# A nanobody against Exosporium protein C

The starting design was a nanobody (VHH) that lay against strands and neighbouring loops of Exosporium protein C, touching them with all three CDRs. No binding was measured here: every structure and every outcome came from computation.

Target sequence (possibly one domain of the protein): MVRILDKSAVQSLSRFNPAKSFTIRRSPQKSGIATIAIRIPVNSQPNRVDLIASVGVRGVKGIGQVRFRVFRGNTEIFNTQQGIESTGSEQNYIVTFQAEDRNVKAGTHSYTVTAENRTANTRVDVVGPISFSGLAVKTRN

Starting nanobody: EVQLVESGGGLVQAGESLRLSCAASGSIYGIFEMGWYRQPPGKQREGVAAINIFGNTNYAESVKGRFAISKANAKNTVYLQMNSLRPEDTAVYYCKVEDLGRDYWGQGTQVTVSS

Predicted structure:
């Protein structure tokens, strides 16, 4: 039987909203996208934290290679990369990914999504939505 | 829509200490980085210290060992402890906060160090 230990979610931008857009920073600088806190009680092993993020982006110039990363505290637990076109019919994306973190020690943990553009002379904006959620569960021994 | 309130500036003599504070309020989605910049008289604004969401700090070479940046996450507040102040530290000190990919700036607080 799986028991819920904690759930946390944020929806920083709830919809497509170019008026609230911001530009994804060029590597090695990172843009902070979202953060949540997950509490793991003592004696909650084994456990799993299931993470889901959705980030609406728009290609503005060139083809931007955007690296998305998920951190627990300052430890990277997941990354992925998406090429973002800027041609009119192909410029708007919703990048959705899932990550798992396993057997997280007791305490309160911040999970952070970052993005960085790895490509010179390109531009990719976050235009929304942004959602990020985590569900911590105790799994069977 | 983030508002920053700076405090703690003033006039001090060389060798003394000051502690600056900057509290962020308003529509905060998740502060990724907080920091301090300064603008000496007749010079361009320069970075002094920063602390990010991961707890990593970064300092200008001219202040290493004398200044310490810290934060209180529950209060969305960043501090700059400035020790062993020198006349060349005289500047307007600005708080900067990054939230949701945007930089917000405080109005600045004057720090004057007399010899």
């Amino acid at each position: 039987m799986v028991r819920i230990l904690d759930k946390s979610a944020v929806q920083s931008l709830s919809r497509f909203n170019p008026a609230k857009s911001f530009t994804i920073r060029r590597s090695p600088q990172k843009s902070g996208i979202a953060t949540i806190a997950i509490r793991i009680p003592v004696n909650s092993q084994p456990n799993r934290v299931d993470l889901i993020a959705s980030v609406g982006v728009r290609g503005v110039k060139g083809i931007g290679q955007v690296r998305f990363r998920v951190f627990r505290g300052n430890t990277e637990i997941f990354n992925t990369q998406q090429g973002i076109e800027s041609t009119g019919s192909e410029q708007n994306y919703i990048v959705t990914f899932q990550a798992e973190d396993r057997n997280v020690k007791a305490g309160t943990h911040s999970y952070t999504v970052t993005a960085e553009n790895r490509t010179a002379n390109t531009r990719v904006d976050v235009v929304g939505p942004i959602s990020f959620s985590g569900l911590a569960v105790k799994t069977r021994n | 829509e983030v508002q920053l309130v700076e405090s703690g500036g003033g006039l001090v003599q060389a060798g003394e200490s000051l502690r600056l504070s900057c509290a962020a309020s308003g529509s905060i989605y998740g502060i990724f980085e907080m920091g301090w910049y300064r603008q000496p008289p007749g010079k361009q604004r320069e970075g002094v210290a920063a602390i990010n969401i991961f707890g990593n700090t970064n300092y200008a070479e001219s202040v290493k060992g004398r200044f310490a940046i810290s934060k209180a996450n529950a209060k969305n507040t960043v501090y700059l402890q400035m020790n062993s102040l020198r006349p060349e530290d005289t500047a307007v000190y600005y708080c900067k906060v990054e939230d949701l990919g945007r930089d917000y700036w405080g109005q600045g607080t004057q720090v004057t160090v007399s010899s």

Residues are numbered sequentially along each chain, not by an antibody scheme. In the binder's CDR1, Tyr29 rested on target Ser12, and Phe32 on target Lys30, Gly32 and Thr114. In CDR2, Ile53 met target Thr35, while Phe54 lay against target Phe71, Asn74 and Thr112. In CDR3, Leu100 touched target Leu13 and Phe22, Arg102 hydrogen-bonded to the target backbone from Ala19 to Ser21, and Glu98 and Asp103 formed salt bridges with target Arg25.

Each step made substitutions in the baseline, meaning the best design so far, and was judged against it.

## 1. F54S and G101V

With F54S in CDR2 and G101V in CDR3, the nanobody was predicted to bind far worse, and no reliable pose emerged. Serine removed the ring that had covered target Phe71, while valine added bulk where glycine had only grazed target Phe22. Either could have been responsible.

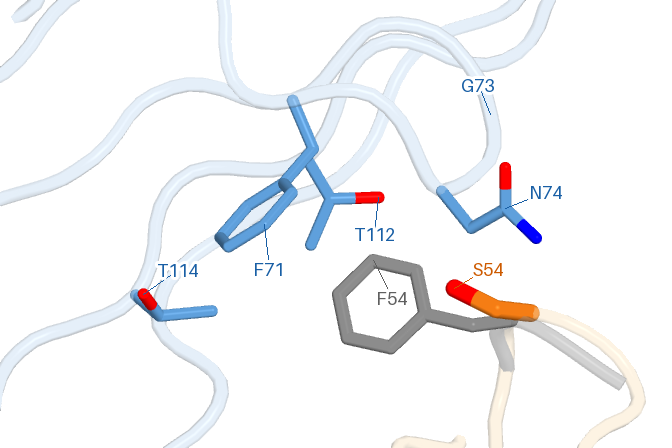
F54S overlaid on the earlier pose near target Phe71, Asn74 and Thr112, with the old side chain gray, the new one orange and target residues blue. Only one of the repeated predictions is pictured each time, with dashes for its possible hydrogen bonds; the discussion ignores those that don't recur across predictions.

## 2. I53P

The CDR2 substitution I53P was predicted to weaken binding greatly. Isoleucine had packed against target Thr35, but the proline variant could not be placed with confidence. Proline restricts the backbone and lacks an amide hydrogen, so it may have distorted the loop.

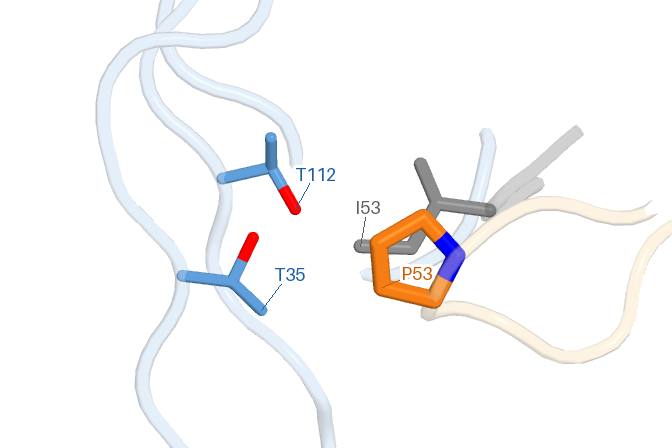
I53P beside target Thr35 and Thr112.

## 3. F54N

F54N, in CDR2, made binding much less likely, by the model. The contacts with target Phe71, Asn74 and Thr112 gave way to an uncertain pose. A small polar amide was probably a poor partner for the hydrophobic ring of Phe71.

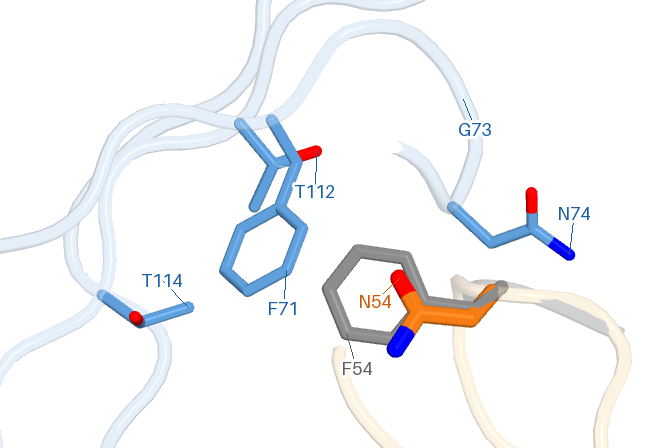
F54N overlaid on the earlier pose near target Phe71, Asn74 and Thr112.

## 4. F54I and D103Y

Combining F54I in CDR2 with D103Y in CDR3 was predicted to strengthen binding greatly, and the pair entered the baseline. Ile54 kept a hydrophobic surface against target Phe71 and Thr112, leaving Asn74 and reaching Lys30. Tyr103 hydrogen-bonded to target Arg25 in place of the aspartate's salt bridge. Binder Glu98 also lost its bridge to Arg25, and binder Arg102 its packing on target Lys20. Better fit may have outweighed these losses, but neither substitution could be credited alone.

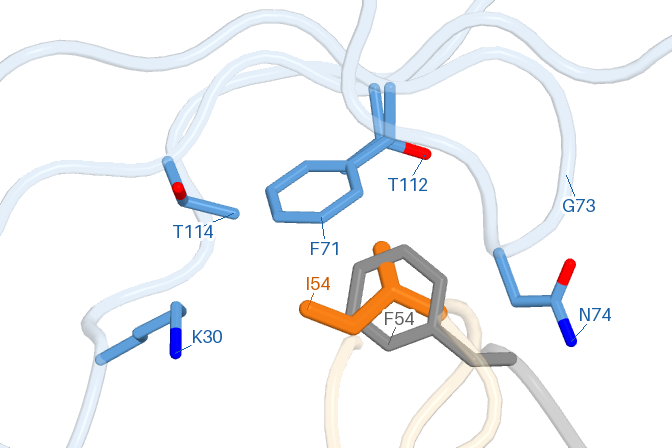
F54I among target Lys30, Phe71, Asn74 and Thr112.

## 5. N56D

The variant with N56D in CDR2 was predicted to bind better and became the baseline. Asparagine had only brushed target Lys30, whereas aspartate formed a salt bridge with it. The two side chains are nearly the same shape, which pointed to charge as the cause.

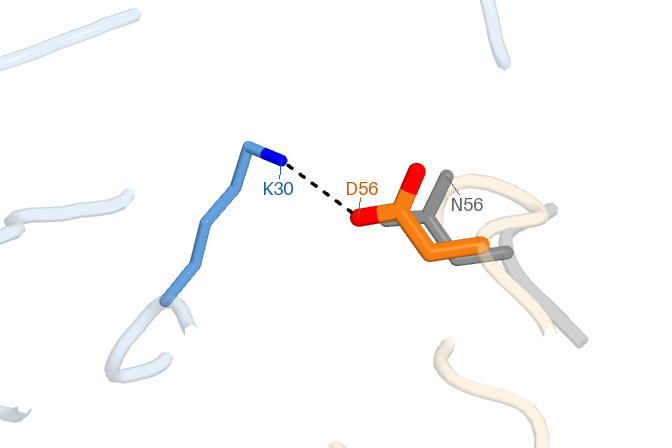
N56D next to target Lys30.

## 6. L100F

By the model, L100F in CDR3 made binding more likely, so it was carried forward. Leucine by then touched target Ser12 and Phe22. Phenylalanine lay instead along the target strand from Gly32 to Thr35 and against Thr112, where small side chains plausibly left room for a flat ring. Binder Tyr29 gained packing and a backbone hydrogen bond at target Thr35, and binder Glu98 bonded to the backbone of target Gly32.

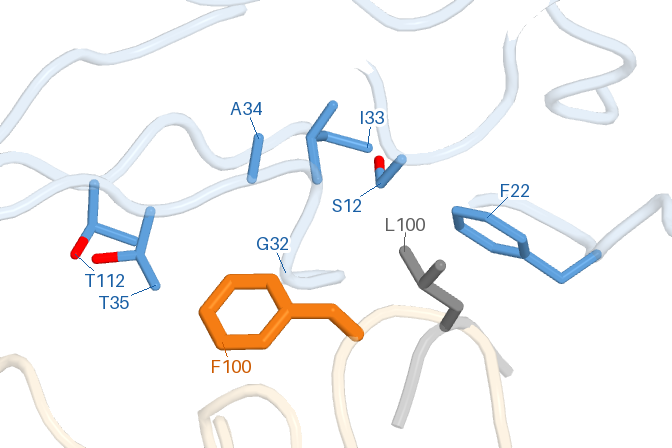
L100F with target Ser12, Phe22, Gly32 to Thr35 and Thr112.

## 7. E98D

E98D, also in CDR3, was predicted to strengthen binding and joined the baseline. Glutamate had by then regained its salt bridge with target Arg25. Aspartate kept that bridge but gave up the hydrogen bond to target Gly32. The contacts did not explain the gain, though a shorter side chain may cost less flexibility to hold in place.

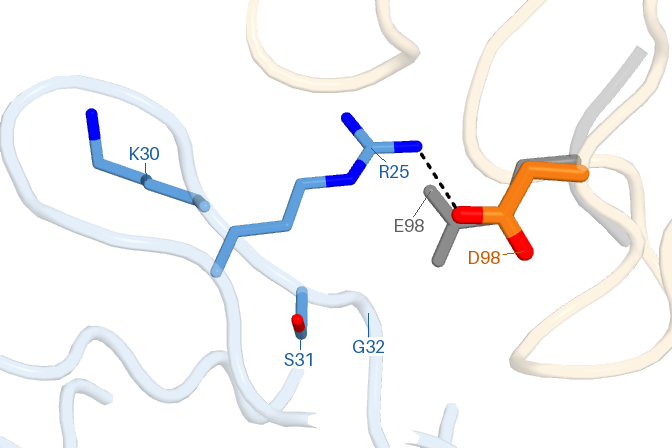
E98D near target Arg25 and Gly32.

## 8. I28R

I28R in CDR1 left predicted binding about the same and was not kept. Neither side chain made lasting contact with the target, which probably explained the indifference. Elsewhere, binder Tyr29 lost its hydrogen bond to target Thr35 but touched Ser12, and binder Ile54 gained contact with target Thr112.

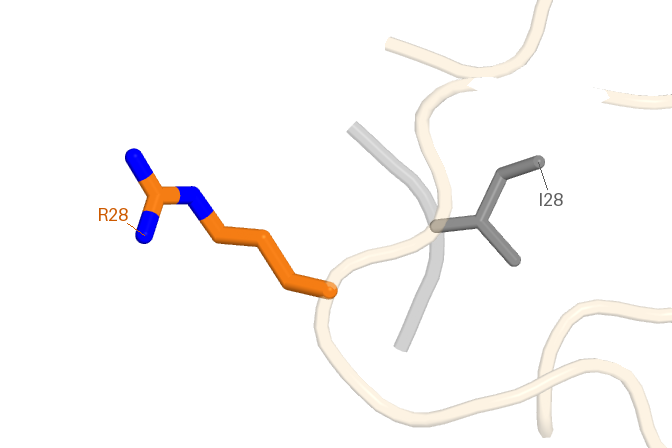
I28R, with no target residue close enough to be drawn.

## 9. D56Y and Y103R

D56Y in CDR2 together with Y103R in CDR3 was predicted to weaken binding sharply, leaving no dependable pose. The first removed the salt bridge to target Lys30. The second replaced a ring, by then resting on target Phe22, with a positive charge that Arg25 may have repelled. Their effects could not be separated.

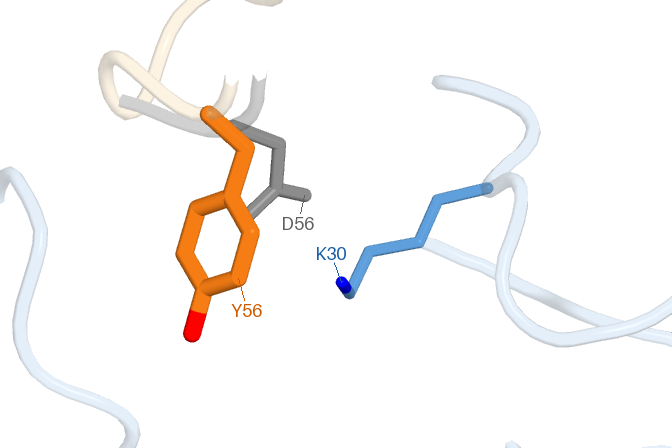
D56Y overlaid on the earlier pose beside target Lys30.

## 10. F32E and G101W

A design carrying F32E in CDR1 and G101W in CDR3 was far less likely to bind, by the model, and had no convincing placement. Binder Phe32 had covered target Lys30 to Gly32, Thr112 and Thr114, a surface where a carboxylate might be costly to bury. Tryptophan may also have crowded target Phe22 and Gly32, which the glycine had scarcely reached.

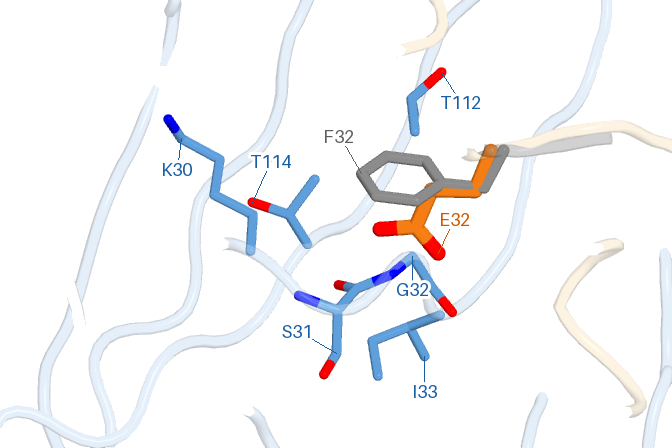
F32E overlaid on the earlier pose near target Lys30 to Ile33, Thr112 and Thr114.

## 11. I54D and D98E

The pairing of I54D in CDR2 and D98E in CDR3 was predicted to bind much worse. No trustworthy pose remained. Aspartate put a charge where isoleucine had packed on target Lys30 and Phe71, and glutamate undid step 7 opposite target Arg25. Both may have contributed, and the result fitted the poor showing of polar residues at binder position 54.

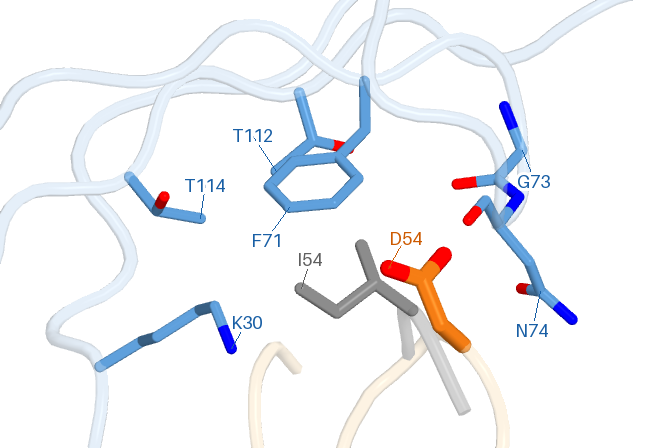
I54D overlaid on the earlier pose near target Lys30, Phe71 and Thr112.

## 12. Y29S and F100E

Y29S in CDR1 and F100E in CDR3 brought a large drop in predicted binding. Serine lost the tyrosine's hold on target Val10 and Thr35, and glutamate only skimmed target Ser12 and Thr35. The pose shifted, with binder Phe32 leaving target Lys30, Ser31 and Thr112 for Ile33 to Thr35, part of the surface Phe100 had covered. The two rings may jointly have kept the nanobody in register.

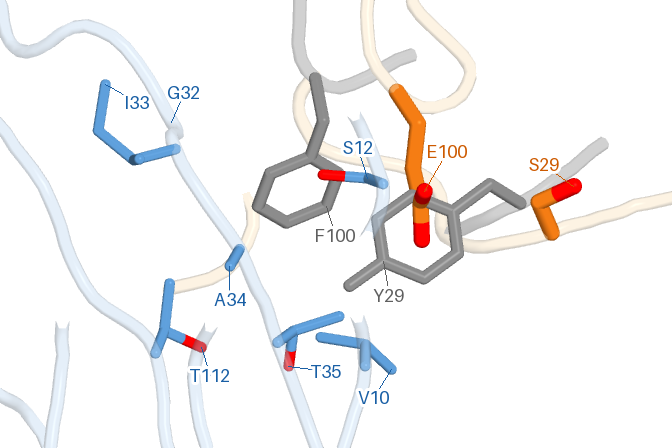
Y29S and F100E near target Val10, Ser12, Gly32 to Thr35 and Thr112.

## 13. F100T

With F100T in CDR3, the design was predicted to bind worse. Of the surface under the phenylalanine, threonine reached only target Ile33. Binder Tyr29 lost its hydrogen bond to target Thr35, although binder Ile54 picked up target Thr112. Like leucine, threonine seemed unable to cover the strand as the ring had.

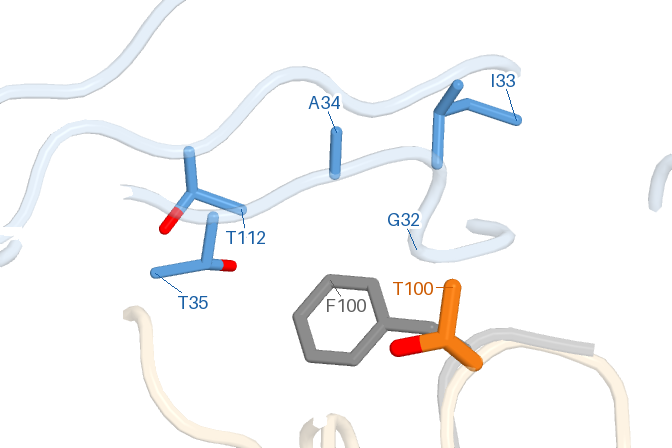
F100T against target Gly32 to Thr35 and Thr112.

## 14. F32Q

F32Q in CDR1 was predicted to weaken binding severely. The ring had spanned target Lys30 to Gly32, Thr112 and Thr114, and without it the model settled on no clear pose. Since even neutral glutamine fared badly alone, lost aromatic packing was the likely cause.

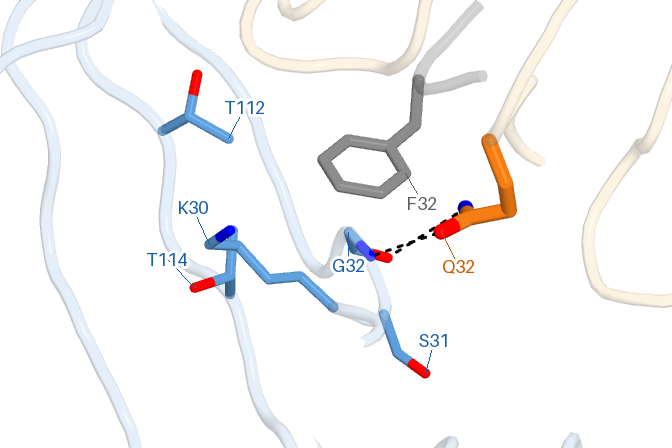
F32Q near target Lys30, Ser31, Gly32, Thr112 and Thr114.

## 15. D56N

Reversing step 5 with D56N in CDR2 made binding far less likely, by the model. The salt bridge to target Lys30 disappeared, asparagine found no stable partner, and binder Ile54 lost Lys30 too. The loss exceeded the earlier gain, perhaps because the later interface depended more on this charge pair.

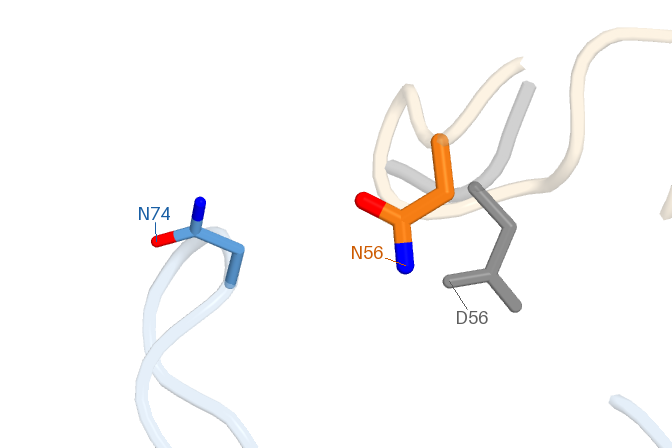
D56N near target Asn74, with the old binder overlaid on the new pose.

## The final design and what the target wants

The best design was the baseline from step 7, carrying F54I, N56D, E98D, L100F and D103Y. It was predicted to bind far better than the start, with a confidently modelled interface.

Final nanobody: EVQLVESGGGLVQAGESLRLSCAASGSIYGIFEMGWYRQPPGKQREGVAAINIIGDTNYAESVKGRFAISKANAKNTVYLQMNSLRPEDTAVYYCKVDDFGRYYWGQGTQVTVSS

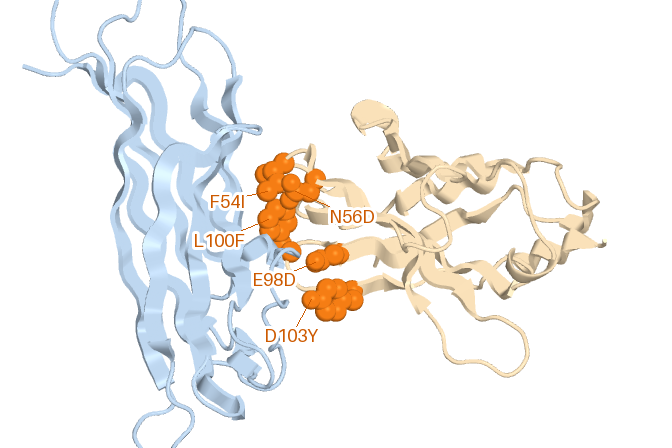
The final complex, with the target pale blue, the binder pale orange and side chains that differ from the start as orange spheres.

The predictions favored aromatic rings over the target's strands: binder Phe32 across target Lys30 to Gly32, Thr112 and Thr114, and binder Phe100 along target Gly32 to Thr35. Binder Tyr29 lay on target Val10 and Thr35, and binder Tyr103 on target Phe22, though neither was tested alone. Binder position 54 appeared to need a hydrophobic side chain against target Phe71.

They also favored aspartates facing the target's basic loop residues, with binder Asp56 at Lys30 and binder Asp98 at Arg25. Binder Glu33 bridged to Arg25 as well, while binder Lys96 sat near it as an untested like charge.

The changes to avoid, by the model, were proline at binder position 53, small or polar replacements at 32, 54 and 100, and loss of the negative charge at 56.